A methionine, long, flexible and nonpolar, sits in a helix near the C-terminus of the target, a PqqD family protein from Nocardioides. The site around it combines helical, strand and loop residues, and the binder is a nanobody of 123 residues. Nothing here is measured experimentally: the structures and the effects on binding are all computed predictions.

Target sequence: MTTYAIADDIAWVSREELDAGGLPVAYVAPLPHGPAVVLEGSACLVWLLVAQGGTLEEIVEEAAELAGLAPSEVAADVEVLLTDLVAMGVVRTQ

Starting nanobody: QVQLVESGGGLAKPGGSLRLSCVATGTIPSIISMGWYRQAPGKDRELVAEITSSGTITYADSVKGRFTISRDDAKNAVYLQMSDLKSEDTAVYYCNIWLLPIHGPFGYLHEYWGQGTRVTVSS

This is the structural model for those sequences.
């Protein structure tokens, strides 16, 4: 069973709007000078779920709940996003 | 996946000219900005020039009036016309682009770098 987690040597911070109603954002970069990734809105939420660690199914279920959608409605898009993040080296599978 | 191919570097004399090219290949989502950075030995990488999808252009003070950035959206390419070259322009020049992939409700900004092309300005 494959789990996802933040890869080694990744710097990141997240910012969530509390009063202004803006979208959450995560700024992510491999150290020391890797290419940056900026994850906004729903993508930031998926990043935060990855930071907790989990299987694809767990991440899909949580992402769907946060979006008010069925897991089947977001599963393919979550998987493609995670695949992209793994290919960029900011997320690892274990 | 996206790859950047830089070309046009090489040796120039002071006062000479070079034109750098960078072409993005692969499956290319929306491009937010394209630009050039440079790194001389022992120094930090610094911005040279950037052009956004809206057409906003930024130059480093050290190159204003001498360098011109342009883009060709049909080819997913960015160019740097370098004129009145100086010894302090000697560096490895890196193409940099920011892409916006979108997968359903999940969009993100991702930076890509070229492998670099060396520019040497010496008599």

Numbering runs sequentially along each chain, not by an antibody scheme. Every replacement is in the binder, and each variant is compared with the working design, the best so far. Initially this is the starting nanobody, which has no reliable predicted pose.

The first variant carries E111Q, which neutralizes a CDR3 glutamate whose contacts are unknown. The model says this weakens the interface. The variant has no dependable pose either, so no structural reason can be given.

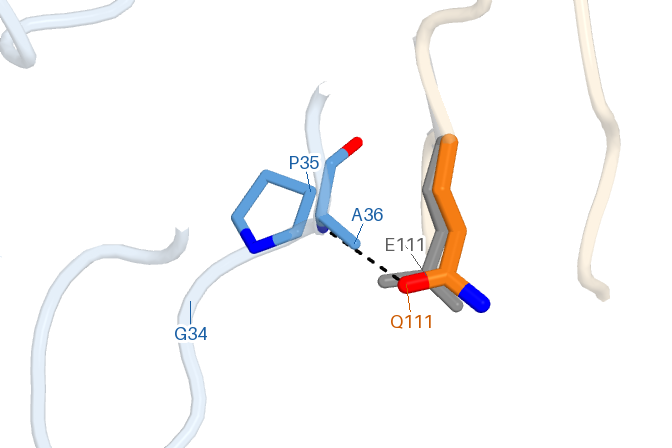
E111Q near target Gly34, Pro35 and Ala36, with the old side chain gray, the new one orange and target residues blue. In every panel, a dashed line is a polar contact in that particular model; the discussion ignores those that don't recur across predictions.

F106S, G107D and Y108L together remove two rings and a glycine from CDR3, none with known contacts. Predicted affinity falls as a result. The pose stays uncertain, and the loss cannot be assigned to any one replacement.

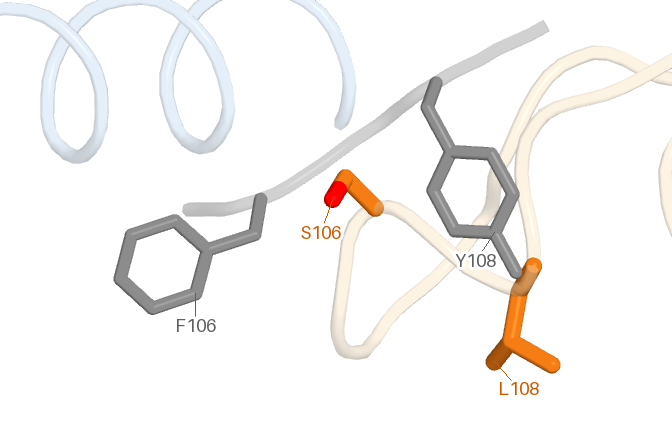
F106S and Y108L in an overlay, with no target residue close enough to draw.

W98L shrinks a CDR3 tryptophan, again with no known partners. The prediction is that the binder probably holds less tightly. No trustworthy pose emerges to explain why.

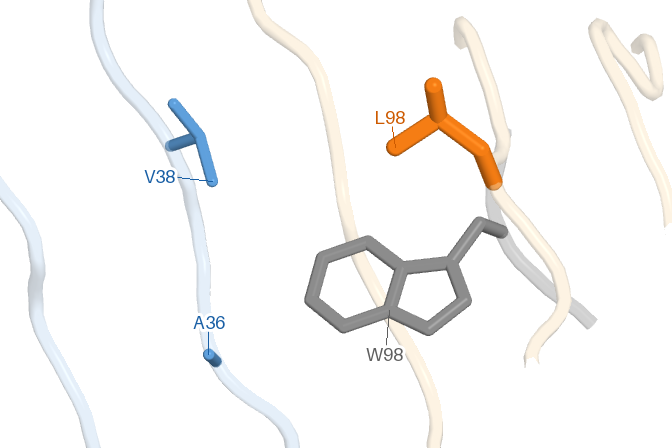
W98L near target Ala36 and Val38.

H110R exchanges a CDR3 histidine, its contacts likewise undefined, for a long, positive side chain. With it in place, computed binding is weaker, and the binder's placement remains unresolved.

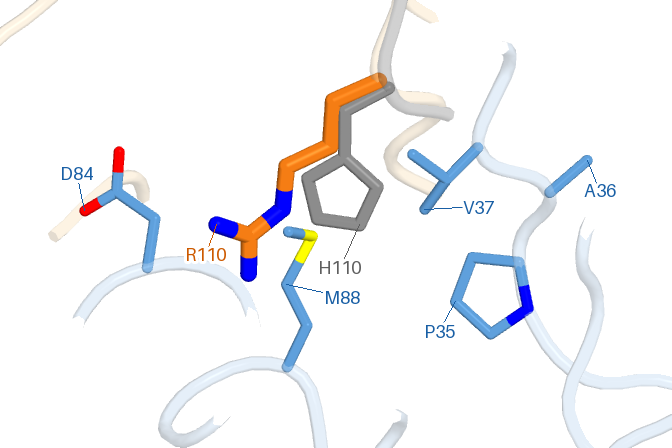
H110R near target Pro35, Ala36, Val37, Asp84 and Met88.

S54D puts a negative charge in CDR2, at a serine with no established contacts. The model says the interface strengthens, and this variant becomes the working design. A pose can now be read, but Asp54 makes no lasting contact with the target, so its effect is presumably indirect.

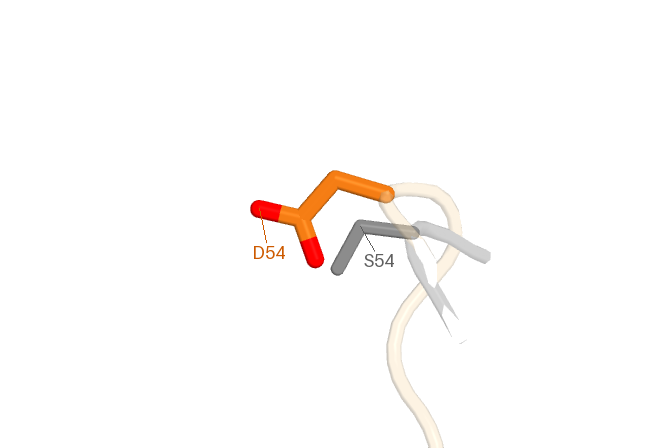
S54D, with no target residue close enough to draw.

T52S removes a methyl group from a CDR2 threonine that has no regular partner on the target. Predicted affinity is essentially neither gained nor lost, and Thr52 stays. The serine also lacks contacts, which fits a position outside the interface.

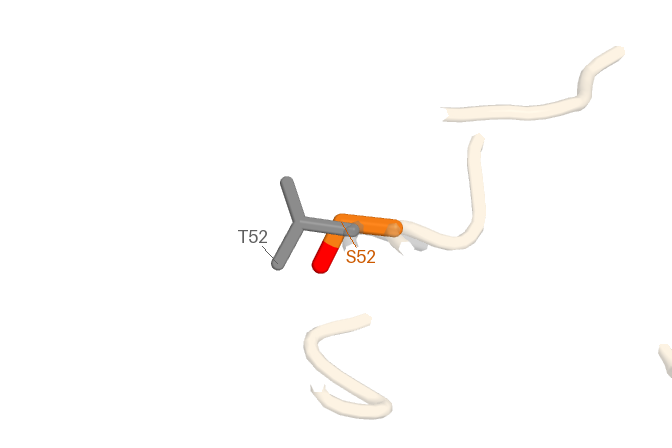
T52S, with no target residue close enough to draw.

F106K replaces a CDR3 ring that rests against the target's Ser42, Ala43, Val46, Val74, Asp77, Val78 and Leu81. The binder is expected to hold far less tightly. Its pose becomes unreliable, probably because this largely nonpolar pocket between helices suits a ring, whereas burying a lysine means stripping water from a charge.

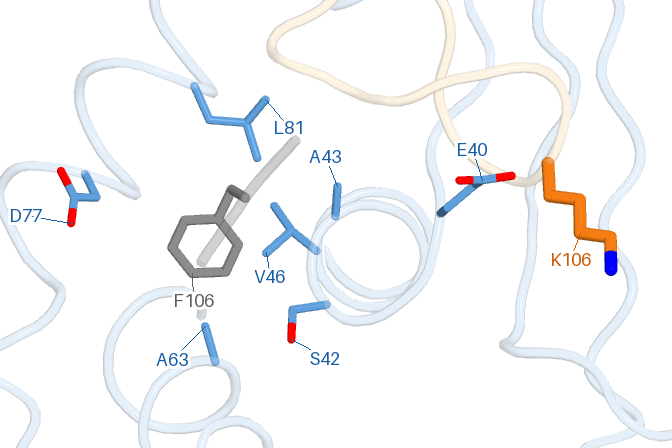
F106K overlaid on the earlier pose, near target Glu40, Ser42, Ala43, Val46, Asp77 and Leu81.

H110A trims the histidine that lies against the target's Val37 and Met88. With alanine in place, predicted binding is stronger, and the replacement is kept. Ala110 only grazes target Ala36 and Met88. Since arginine fared worse here earlier, a compact, nonpolar residue may fit beside this greasy patch better than a larger, polar one.

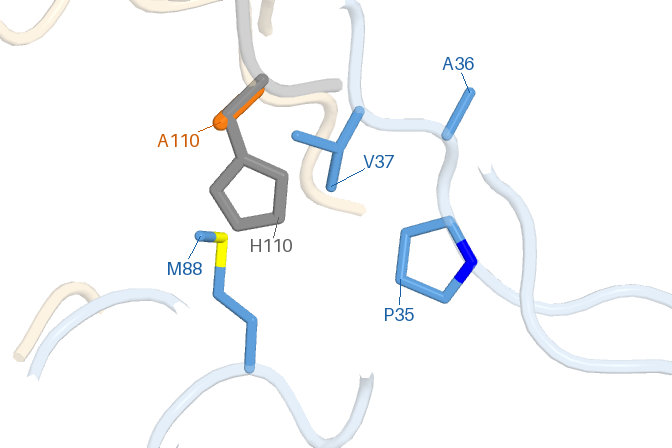
H110A near target Pro35, Ala36, Val37 and Met88.

I32D in CDR1, T58D in CDR2 and P101V in CDR3 change three residues that have no consistent contact with the target. The model says the interface strengthens, and all three enter the working design. Neither aspartate gains a partner, and Val101 just brushes target Asp84. Meanwhile, binder Leu109 loses its packing on target Val38, and binder Trp113 its packing on target Pro35. These contacts do not explain the gain, and no single replacement can take the credit.

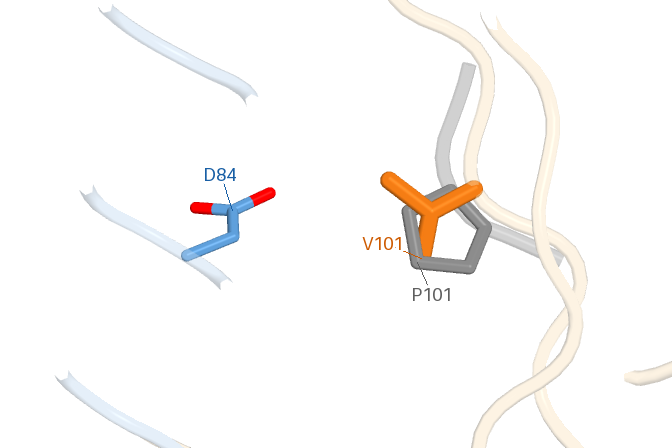
P101V near target Asp84.

F106K is now tried on this new background, where the phenylalanine occupies the same pocket. Much of the predicted affinity is lost, and the pose again becomes uncertain. The nearby target Asp77 might seem a partner for lysine, but apparently cannot compensate for the missing ring.

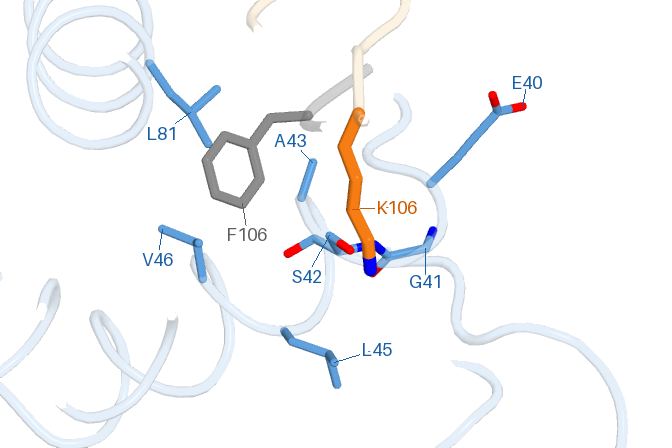
F106K overlaid on the earlier pose, near target Glu40, Ser42, Ala43, Val46 and Leu81.

W98H puts a smaller, more polar ring in place of the tryptophan that covers the target's Ala36 and Val38. The modelled binder probably holds less tightly, so Trp98 stays. His98 makes no persistent contact, and binder Glu111 stops packing on target Ala36, although binder His103 gains a contact with target Asp77. Histidine seems too small to span these nonpolar side chains.

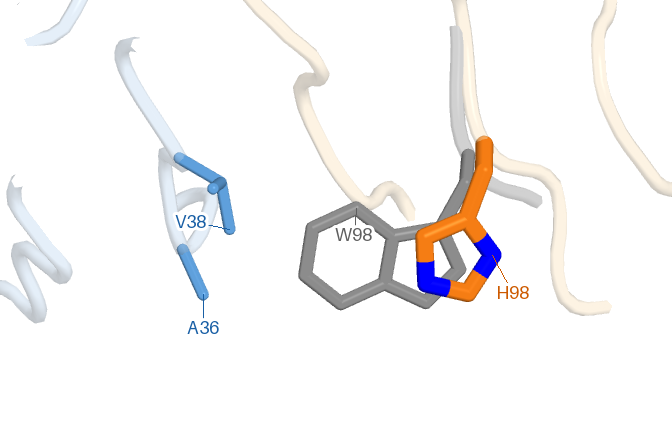
W98H near target Ala36 and Val38.

Y108P, A110Q and E111L alter one stretch of CDR3. Tyr108 nestles against the target's Val37, Leu39, Leu81, Asp84 and Met88, and hydrogen-bonds to Asp84. Ala110 lightly touches target Ala36 and Met88, while Glu111 packs on that alanine and shares a backbone hydrogen bond with it. With all three replaced, predicted binding is much weaker. No reliable pose remains. Proline lacks tyrosine's ring and hydroxyl and restricts the backbone, but the other replacements may contribute too.

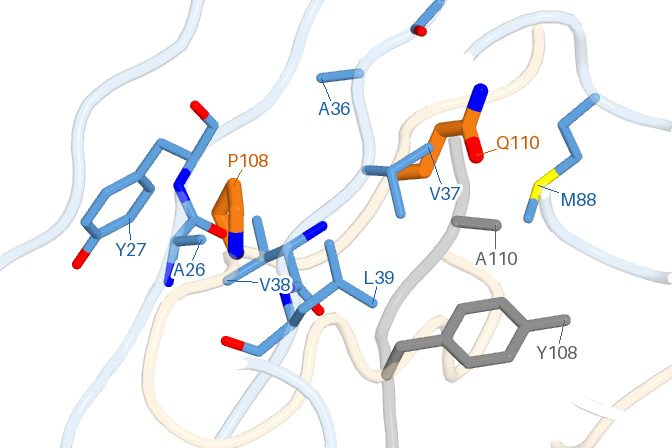
Y108P and A110Q overlaid on the earlier pose, near target residues including Ala36, Val37, Leu39 and Met88.

A110P is tested alone, at the alanine that skims target Ala36 and Met88. The model says the interface is about as strong as before, and Ala110 is retained. Pro110 packs on target Met88, and binder Leu109 gains contacts with target Val38 and Glu40. The position appears to accept another compact, nonpolar residue, though more contacts need not mean a better design.

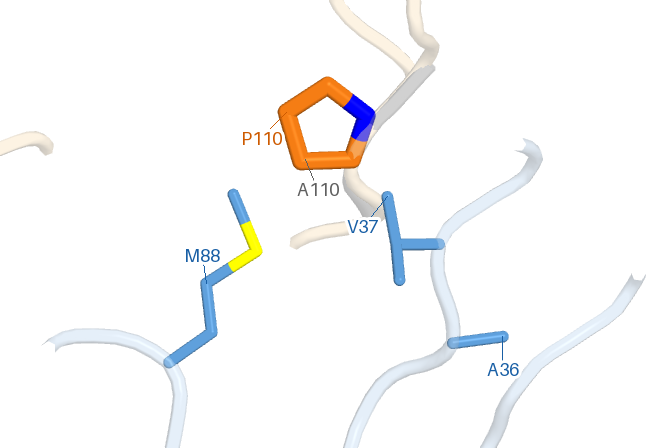
A110P near target Ala36, Val37 and Met88.

E111F substitutes an aromatic ring for the glutamate that packs on target Ala36 and bonds to its backbone. The result is a large loss of predicted affinity. Phe111 keeps both the packing and the backbone hydrogen bond, so these contacts do not account for it. Glutamine also fared worse in the starting nanobody, which suggests that the carboxylate itself matters.

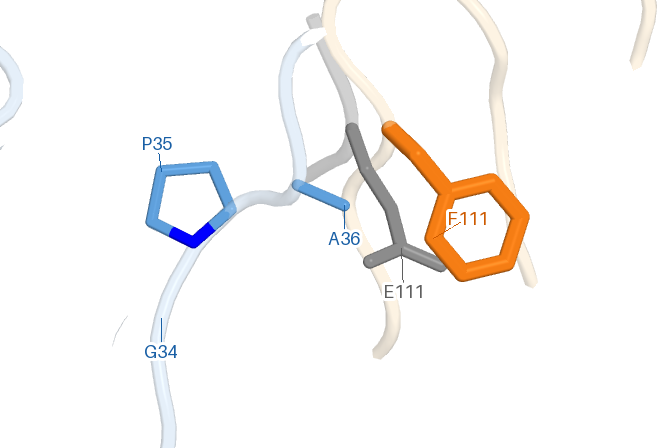
E111F near target Gly34, Pro35 and Ala36.

W98L returns, now with the tryptophan known to lie across target Ala36 and Val38. The computation indicates that the binder probably holds less tightly. Leu98 keeps no steady hold on the target, and binder Glu111 loses its packing on target Ala36, just as with histidine. Nonpolar character alone seems insufficient without the breadth of the indole ring.

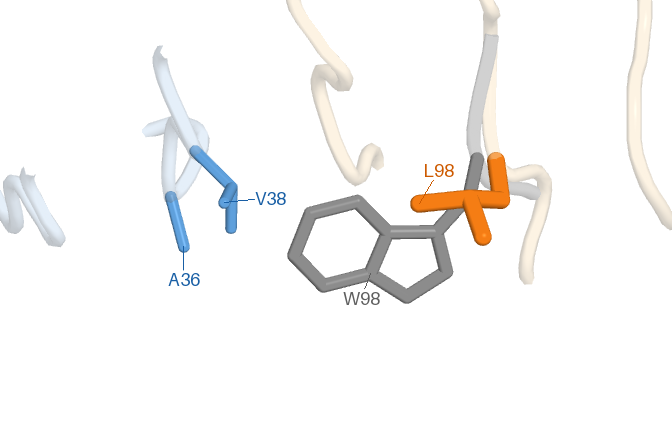
W98L near target Ala36 and Val38.

Y112K replaces a CDR3 tyrosine that makes only glancing contact with target Met88. With lysine in place, predicted binding is stronger, and the working design adopts it. Lys112 has no stable contact with the target. A positive charge might suit this acidic protein at a distance, but the contacts show no cause.

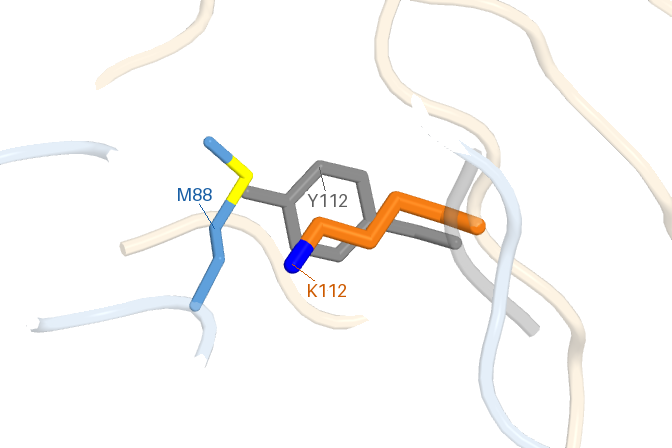
Y112K near target Met88.

G107R, Y108R and L109F change three consecutive CDR3 residues. Gly107 and Leu109 form backbone hydrogen bonds with target Glu40 and Val38, respectively. Tyr108 lies against target Leu39, Leu81, Asp84 and Met88, with its hydrogen bond to Asp84. The model says the interface weakens greatly, and the variant is set aside. Its pose is uncertain. Bulk at the glycine or charge at the tyrosine could disrupt the fit, but the three effects cannot be separated.

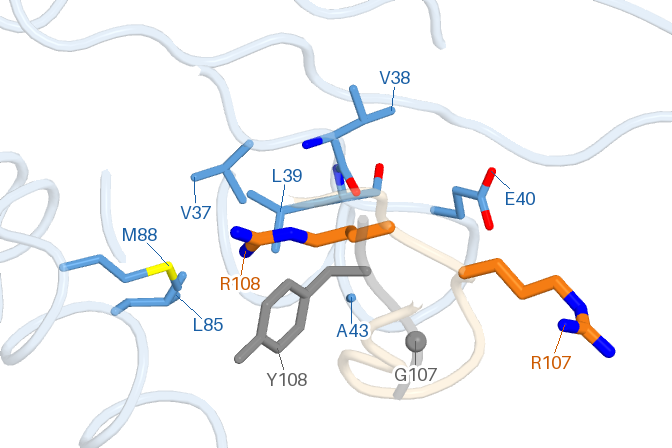
G107R and Y108R overlaid on the earlier pose, near target residues including Val38, Leu39, Glu40 and Met88.

The best design overall carries I32D, S54D, T58D, P101V, H110A and Y112K. It is predicted to bind far better than the starting nanobody, with a confidently modelled interface, although its main contacts all come from residues present at the start.

Final nanobody: QVQLVESGGGLAKPGGSLRLSCVATGTIPSIDSMGWYRQAPGKDRELVAEITSDGTIDYADSVKGRFTISRDDAKNAVYLQMSDLKSEDTAVYYCNIWLLVIHGPFGYLAEKWGQGTRVTVSS

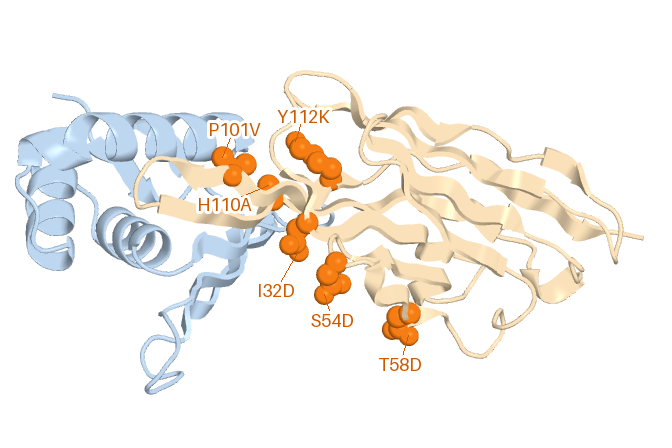
The final complex, with the target pale blue, the binder pale orange and the side chains that differ from the start as orange spheres.

For this target, the predictions favor a CDR3 that runs along the exposed strand edge, as in a β-sheet. Binder Gly107, Leu109 and Glu111 pair through their backbones with target Glu40, Val38 and Ala36. Large aromatic side chains anchor this stretch: Phe106 in the pocket around target Val46, Val78 and Leu81, and Trp98 over target Ala36 and Val38. Binder Tyr108, never replaced alone, offers a ring to target Leu39, Leu81 and Met88 and a hydroxyl to Asp84. Around these, binder His103 also hydrogen-bonds to target Asp84, binder Pro105 meets target Asp77, and framework Trp113 rests on target Pro35.

The predictions also favor a compact, nonpolar residue at binder position 110, glutamate at 111, and lysine over tyrosine at 112. They weigh against lysine at 106, smaller side chains at 98, histidine or arginine at 110, and changing several residues of the strand-pairing stretch at once.